Fitting a nanobody to a mixed hydrophobic and charged surface

A protein surface that sets oily side chains beside charged ones poses two problems at once: a binder must cover the nonpolar groups closely without burying a charge that has no partner. The target here, a fungal ribosomal protein/NADH dehydrogenase domain-containing protein, offered such a surface across helix, strand and loop. The binder was a nanobody of 113 residues.

Target sequence: MASALRKALPAAVREIRILACQTSEQSAGARNFIQKAYLDVKKANPDLPIMFREAQGTPARAFVRLERGVERQVSLSGAADSAEVEKRIASILPS

Starting nanobody: QVQLQESGGGLVQPGGSLRLSCAASGTIISKITIGWYRQAPGKERELVASIFSFDLTNYAESVEGRFTISRDNVKNTLYLQMNSLKPEDTAMYYCRDDDTLSWGQGTQVTVSS

Modelled complex:
Amino acid sequence: MASALRKALPAAVREIRILACQTSEQSAGARNFIQKAYLDVKKANPDLPIMFREAQGTPARAFVRLERGVERQVSLSGAADSAEVEKRIASILPS
Amino acid sequence: QVQLQESGGGLVQPGGSLRLSCAASGTIISKITIGWYRQAPGKERELVASIFSFDLTNYAESVEGRFTISRDNVKNTLYLQMNSLKPEDTAMYYCRDDDTLSWGQGTQVTVSS
């Protein structure tokens, strides 16, 4: 069964950027996303930049850039695993 | 402009090893997501390994345990160590800057007895 992100995403989605800490428990879900989902999301969306940036000491967060410079964000802090991270990111995608 | 140049491909027997290199310019590989893709004849390109700006790595299931992605930040060069090679690993291998979506030119790996 495909997750909310492991499929072709709406064309309006131009970029996903994820801030996470390499070691903190609050970023554990974001790191789990890298290991469990990134390849499948990238396979389904080969031309969508999904960027990862270090934010040591900073709660994990995702940003989605849409058409016309619109940006939305959601906290990933405290997400236990990739499934929760994927759900939170999906909640800010356009319908 | 990002420029990526792969090298290190060749012909190798099953069970053998190769190390691919990707020299990068126009970007700093320690600060981006960069990875190796491969394309076998008649197939789509598939992502086989990625390395992220804080050194987490990810591997396709088909290569996990046999391939190791790494980088040398001083030389700005990405590597793929390929061990226990199988005929199914035969493909053109490309490095890609996944932040800018820029491709290298590819290096051929052929695993054949």

All structures and outcomes were computed rather than measured, with the effect of each substitution inferred from how a model rated the interface. Residues are numbered sequentially along each chain, without an antibody numbering scheme.

At the start, the nanobody's CDR2 loop lay against Ile34, Tyr38 and Phe52 of the target, while CDR3 formed salt bridges to the target's Lys42, Asp47 and Arg53. Each design was built on, and compared with, the best so far, called the reference.

The L101H variant's predicted grip on the target was much looser than before. In CDR3, Leu101 had rested on the target's loop residues Asp47 and Pro49. Histidine kept these contacts, reached the target's Leu48 and hydrogen-bonded to its Lys42, while the binder's Arg96 lost its salt bridge to Asp47. A rigid ring may have suited this loop poorly despite the added contacts.

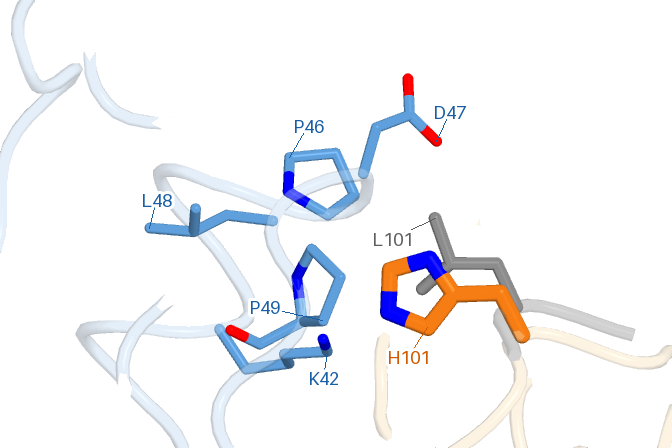
L101H beside target Lys42, Asp47 and Pro49, with the old side chain in gray, the new one in orange and target residues in blue. These views use one predicted model apiece and draw its polar contacts as dashes; the text follows the consensus of the predictions, so the two can differ.

Set against the reference, D98T with L101K was predicted to be worse. Threonine replaced the salt bridge from the binder's Asp98 to target Lys42 with hydrogen bonds, and Lys101 no longer reached target Pro49. The binder's Asp99 took up the pairing with Lys42, but its framework Leu47 lost contact with that residue and with target Tyr38. Neither substitution could be blamed individually.

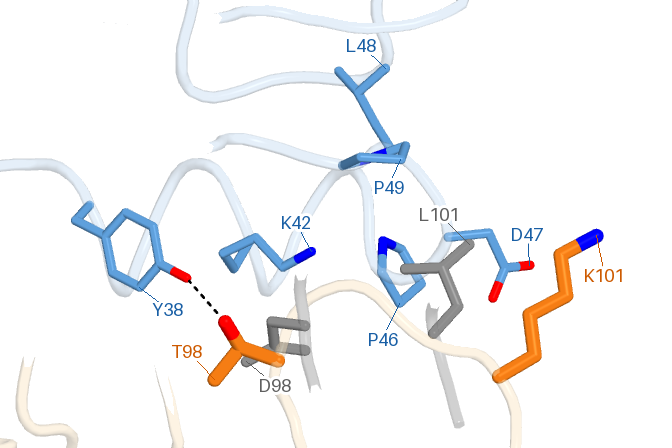
D98T and L101K with target Tyr38, Lys42, Asp47 and Pro49.

The variant combining F54L and N58K, both in CDR2, was expected to bind far worse. Phe54 had covered Gln22, Phe52 and Glu54 of the target, and Asn58 had hydrogen-bonded to the backbone of target Ile34. The model could not place this variant reliably, so the lost ring and the added charge remained equally possible causes.

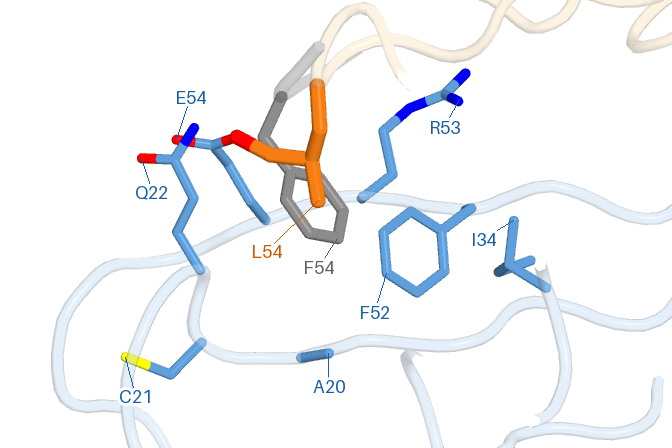
F54L near target Gln22, Phe52 and Glu54.

The model suggested that S53N left affinity about where it was. Asparagine made the same hydrogen bond to the backbone of target Phe52 as the binder's serine had, so the slightly longer polar side chain apparently added nothing. Serine was retained.

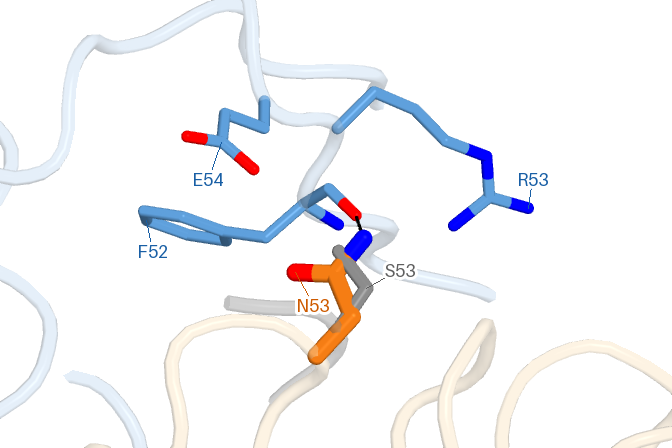
S53N beside target Phe52, Arg53 and Glu54.

According to the prediction, the L101Y variant bound far worse than the reference. No dependable binding arrangement emerged, so there were no new contacts to inspect. Taken with the histidine result, this suggested that an aromatic ring was hard to accommodate beside the target's Asp47 and Pro49.

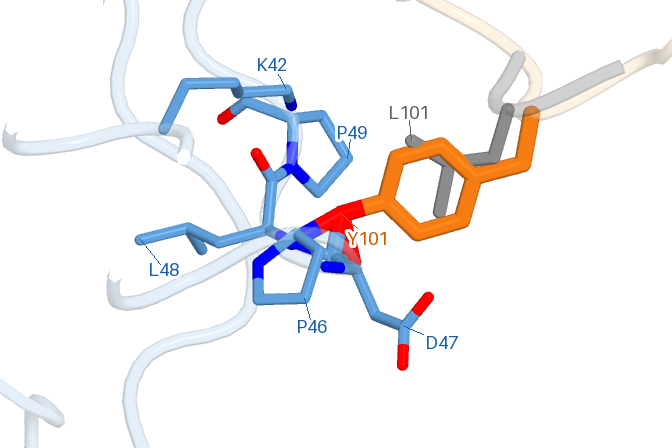
L101Y near target Lys42, Asp47 and Pro49.

The predicted effect of Y59H on binding was favorable, and this design became the reference. Both tyrosine and histidine at this CDR2 position only grazed the target's Leu39, so the contacts did not explain the gain.

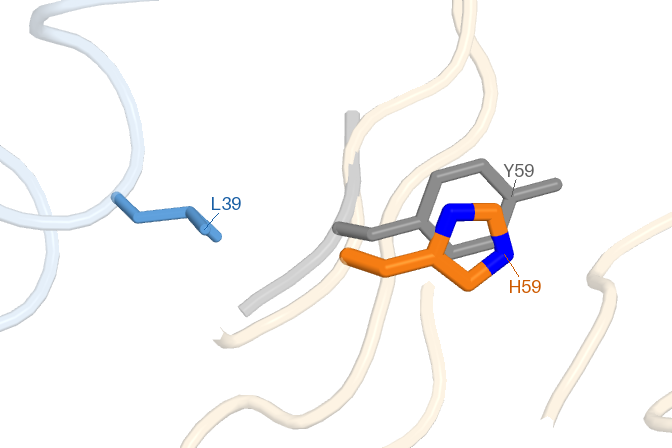
Y59H near target Leu39.

With F52I, the modelled grip was looser than before. The binder's Phe52 had lain against the target's Ile34, Tyr38 and Phe52. Isoleucine no longer reached Tyr38, and the binder's Leu47 lost it too. The broad aromatic face probably covered this hydrophobic patch better than a shorter, branched side chain could.

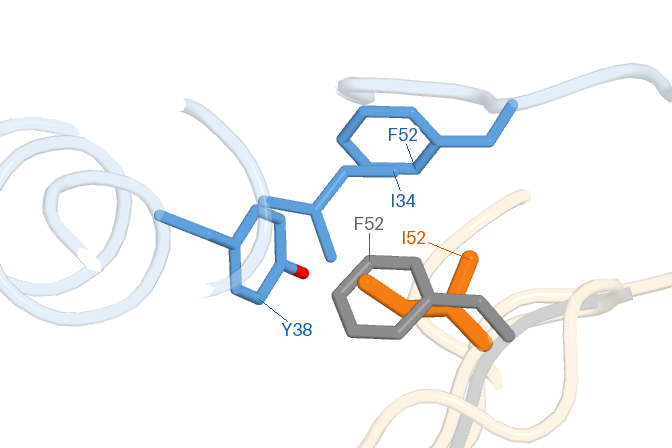
F52I with target Ile34, Tyr38 and Phe52.

In the computed comparison, T33V came out better and became the new reference. Thr33, in CDR1, had only brushed the target's Tyr38, Ile50 and Phe52, whereas valine sat firmly against Tyr38 and Met51. Valine has nearly the shape of threonine, with a methyl in place of the hydroxyl, so the gain plausibly came from matching a nonpolar neighborhood without adding bulk.

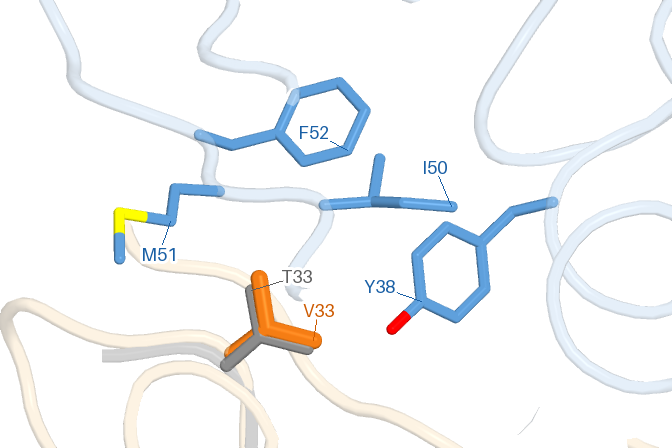
T33V among target Tyr38, Ile50, Met51 and Phe52.

The variant carrying F54V and L101M was predicted to bind worse. Val54 still touched the target's Gln22 and Glu54 but gave up Cys21, Arg31 and Phe52. Met101 kept the contacts of leucine, although the binder's Asp98 traded its salt bridge for a hydrogen bond to target Tyr38. Reduced coverage at position 54 was a reasonable explanation, but the pair did not isolate it.

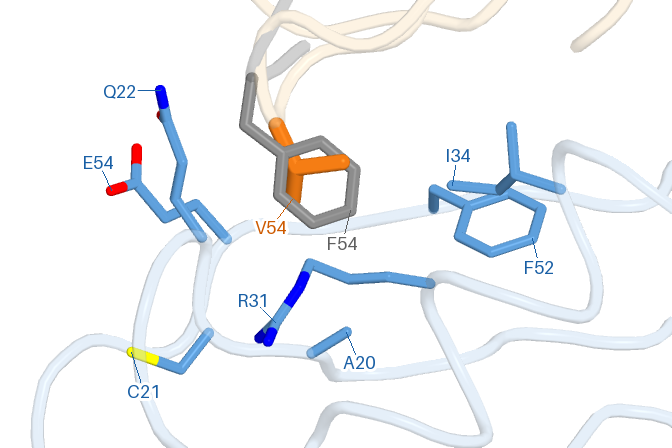
F54V with target Cys21, Gln22, Arg31, Phe52 and Glu54.

The model indicated that D99Y left affinity much lower than before. The binder's Asp99 had formed a salt bridge with target Arg53. Tyrosine stayed against the target's Met51, reached Pro49 and hydrogen-bonded to Glu15, but could not supply the negative charge. The salt bridge from the binder's Asp98 to target Lys42 also disappeared. The new contacts apparently did not repay the loss of charge pairing.

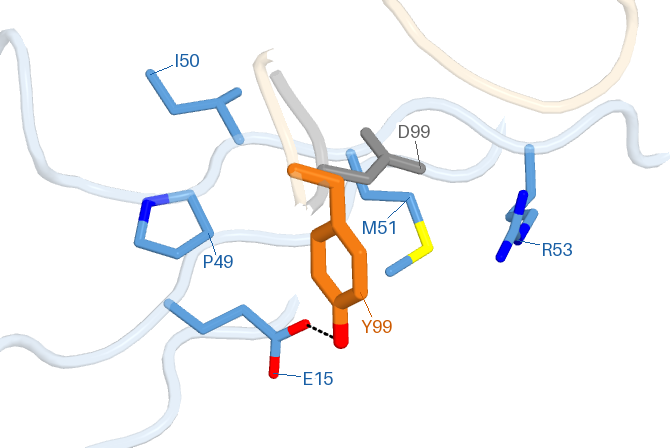
D99Y with target Glu15, Pro49, Met51 and Arg53.

According to the prediction, S53A with N58G bound better than the reference and so replaced it. Ser53 by now made only glancing contact, whereas alanine settled against target Phe52. Glycine gave up the hydrogen bond from Asn58 to the backbone of target Ile34, yet the binder's Ser50 gained contact with target Tyr38, and its Leu56 with target Gln35 and Phe52. Smaller side chains may have let CDR2 sit closer, though the credit could not be divided between them.

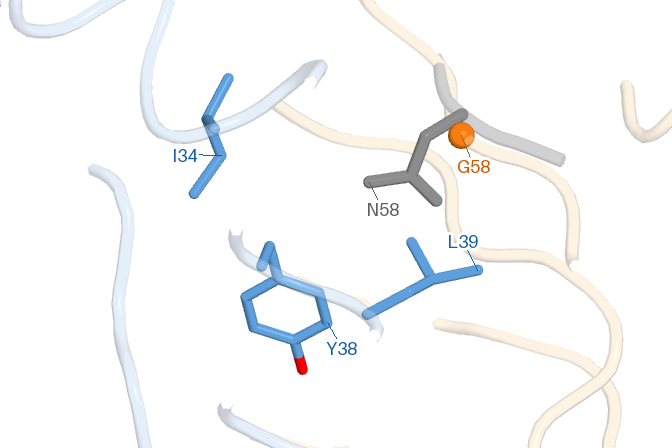
N58G near target Ile34, Tyr38 and Leu39.

The computed effect of L56Y was roughly neutral, and leucine stayed. Tyrosine at this CDR2 position kept contact with Arg31, Ile34 and Gln35 on the target helix but lost target Phe52, and the binder's Ser50 lost target Tyr38. The position seemed to accept a ring without profiting from it.

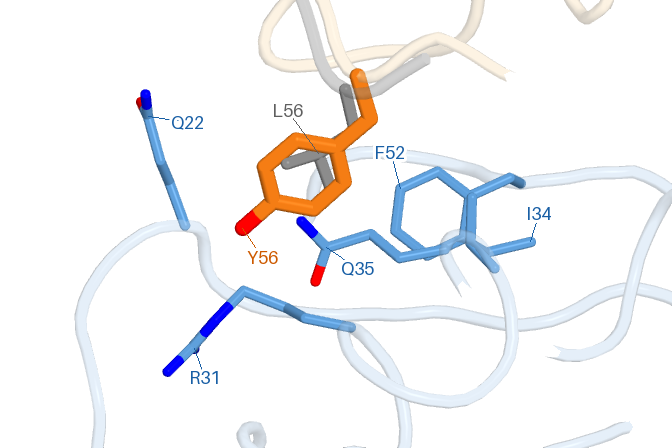
L56Y with target Arg31, Ile34, Gln35 and Phe52.

The predicted grip of the variant with F54S and L101Y was far looser, and the model found no reliable placement for it. Serine removed a ring that had stretched across the target's Ala20, Cys21, Gln22, Phe52 and Glu54. However, L101Y alone had been similarly damaging in an earlier reference, so this design said little about position 54.

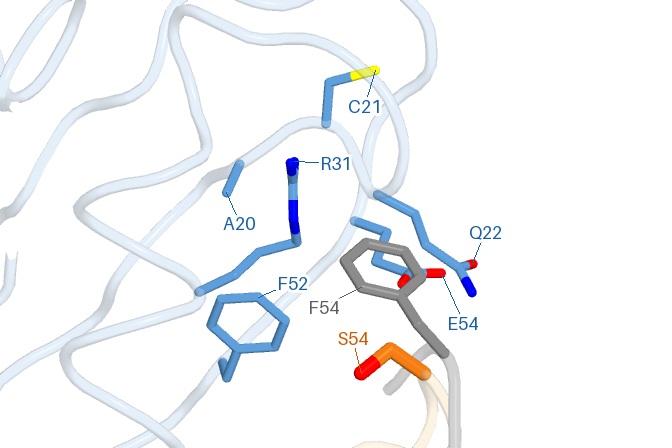
F54S near target Ala20, Cys21, Gln22, Phe52 and Glu54.

Compared with the reference, L101S was predicted to be about equivalent, and it was not adopted. Serine made no lasting target contact, and the salt bridges from the binder's Arg96 and Asp98 both vanished, while Asp98 gained a hydrogen bond to target Tyr38. Those bridges and the leucine contacts therefore seemed dispensable here. The earlier trouble at position 101 more likely arose from introducing a ring than from removing leucine.

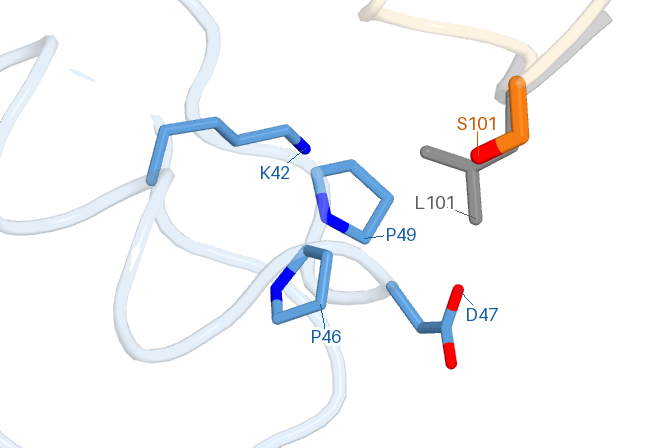
L101S near target Lys42, Asp47 and Pro49.

The variant with A53M and L101I was expected to bind far worse. Met53 reached beyond target Phe52 to Ala20, Arg53 and Glu54, but the binder's Phe54 lost target Phe52, its Val33 shifted from target Met51 to Phe52, and its Ser50 lost target Tyr38. Ile101 no longer touched target Pro49. The long methionine may have displaced its neighbors, although a cost from the branched isoleucine could not be excluded.

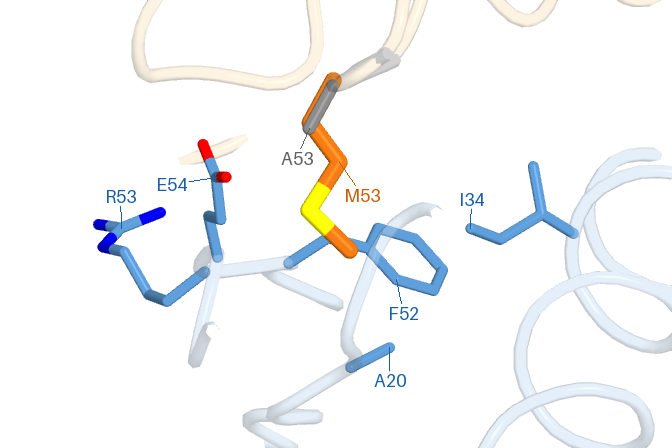
A53M with target Ala20, Phe52, Arg53 and Glu54.

The model suggested that V33F with T57L left affinity much lower. Phe33 lay among the target's Ile34, Tyr38, Ile50 and Phe52 but lost Met51, while position 57 in CDR2 only skimmed target Gln35 before and after. The binder's Lys31 lost its backbone hydrogen bond to target Arg53, and its Phe54 and Leu56 also lost contacts. Crowding by the new ring was plausible, though it was not tested alone.

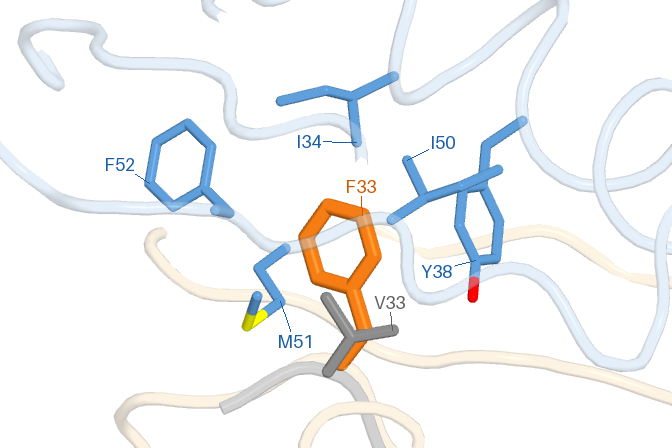
V33F among target Ile34, Tyr38, Ile50, Met51 and Phe52.

The best design overall carried T33V, S53A, N58G and Y59H. It was predicted to bind far better than the starting nanobody, with a confidently modelled interface.

Final nanobody: QVQLQESGGGLVQPGGSLRLSCAASGTIISKIVIGWYRQAPGKERELVASIFAFDLTGHAESVEGRFTISRDNVKNTLYLQMNSLKPEDTAMYYCRDDDTLSWGQGTQVTVSS

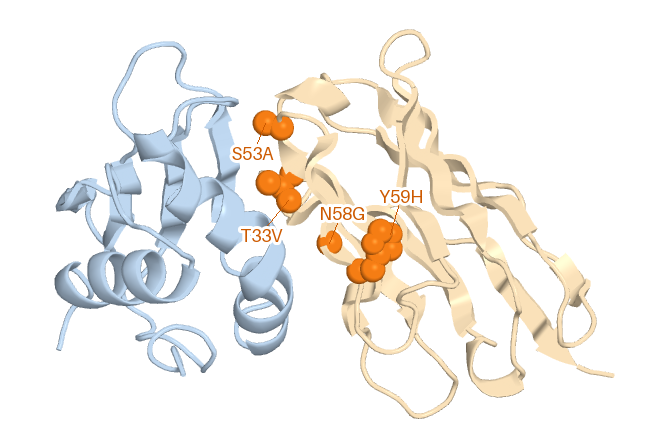
The final complex, with the target in pale blue, the binder in pale orange and side chains that differ from the start as orange spheres.

For this target, the predictions favored close nonpolar coverage of its Ile34, Tyr38, Met51 and Phe52. On the binder, that meant an aromatic ring at position 52, a compact hydrophobic valine at 33, and leucine or tyrosine at 56. Phenylalanine at 54 appeared worth keeping, although it was only ever replaced alongside another substitution. Small residues at 53 and 58 were favored as a pair, and histidine at 59 helped for reasons the contacts did not reveal. Among the charges, the best case was for the binder's Asp99 facing target Arg53, whereas the salt bridges from Arg96 and Asp98 could be lost without a clear penalty. The predictions argued against aromatic rings at 99 and 101 and, less firmly, against bulky side chains at 33 and 53, even where these touched more of the target.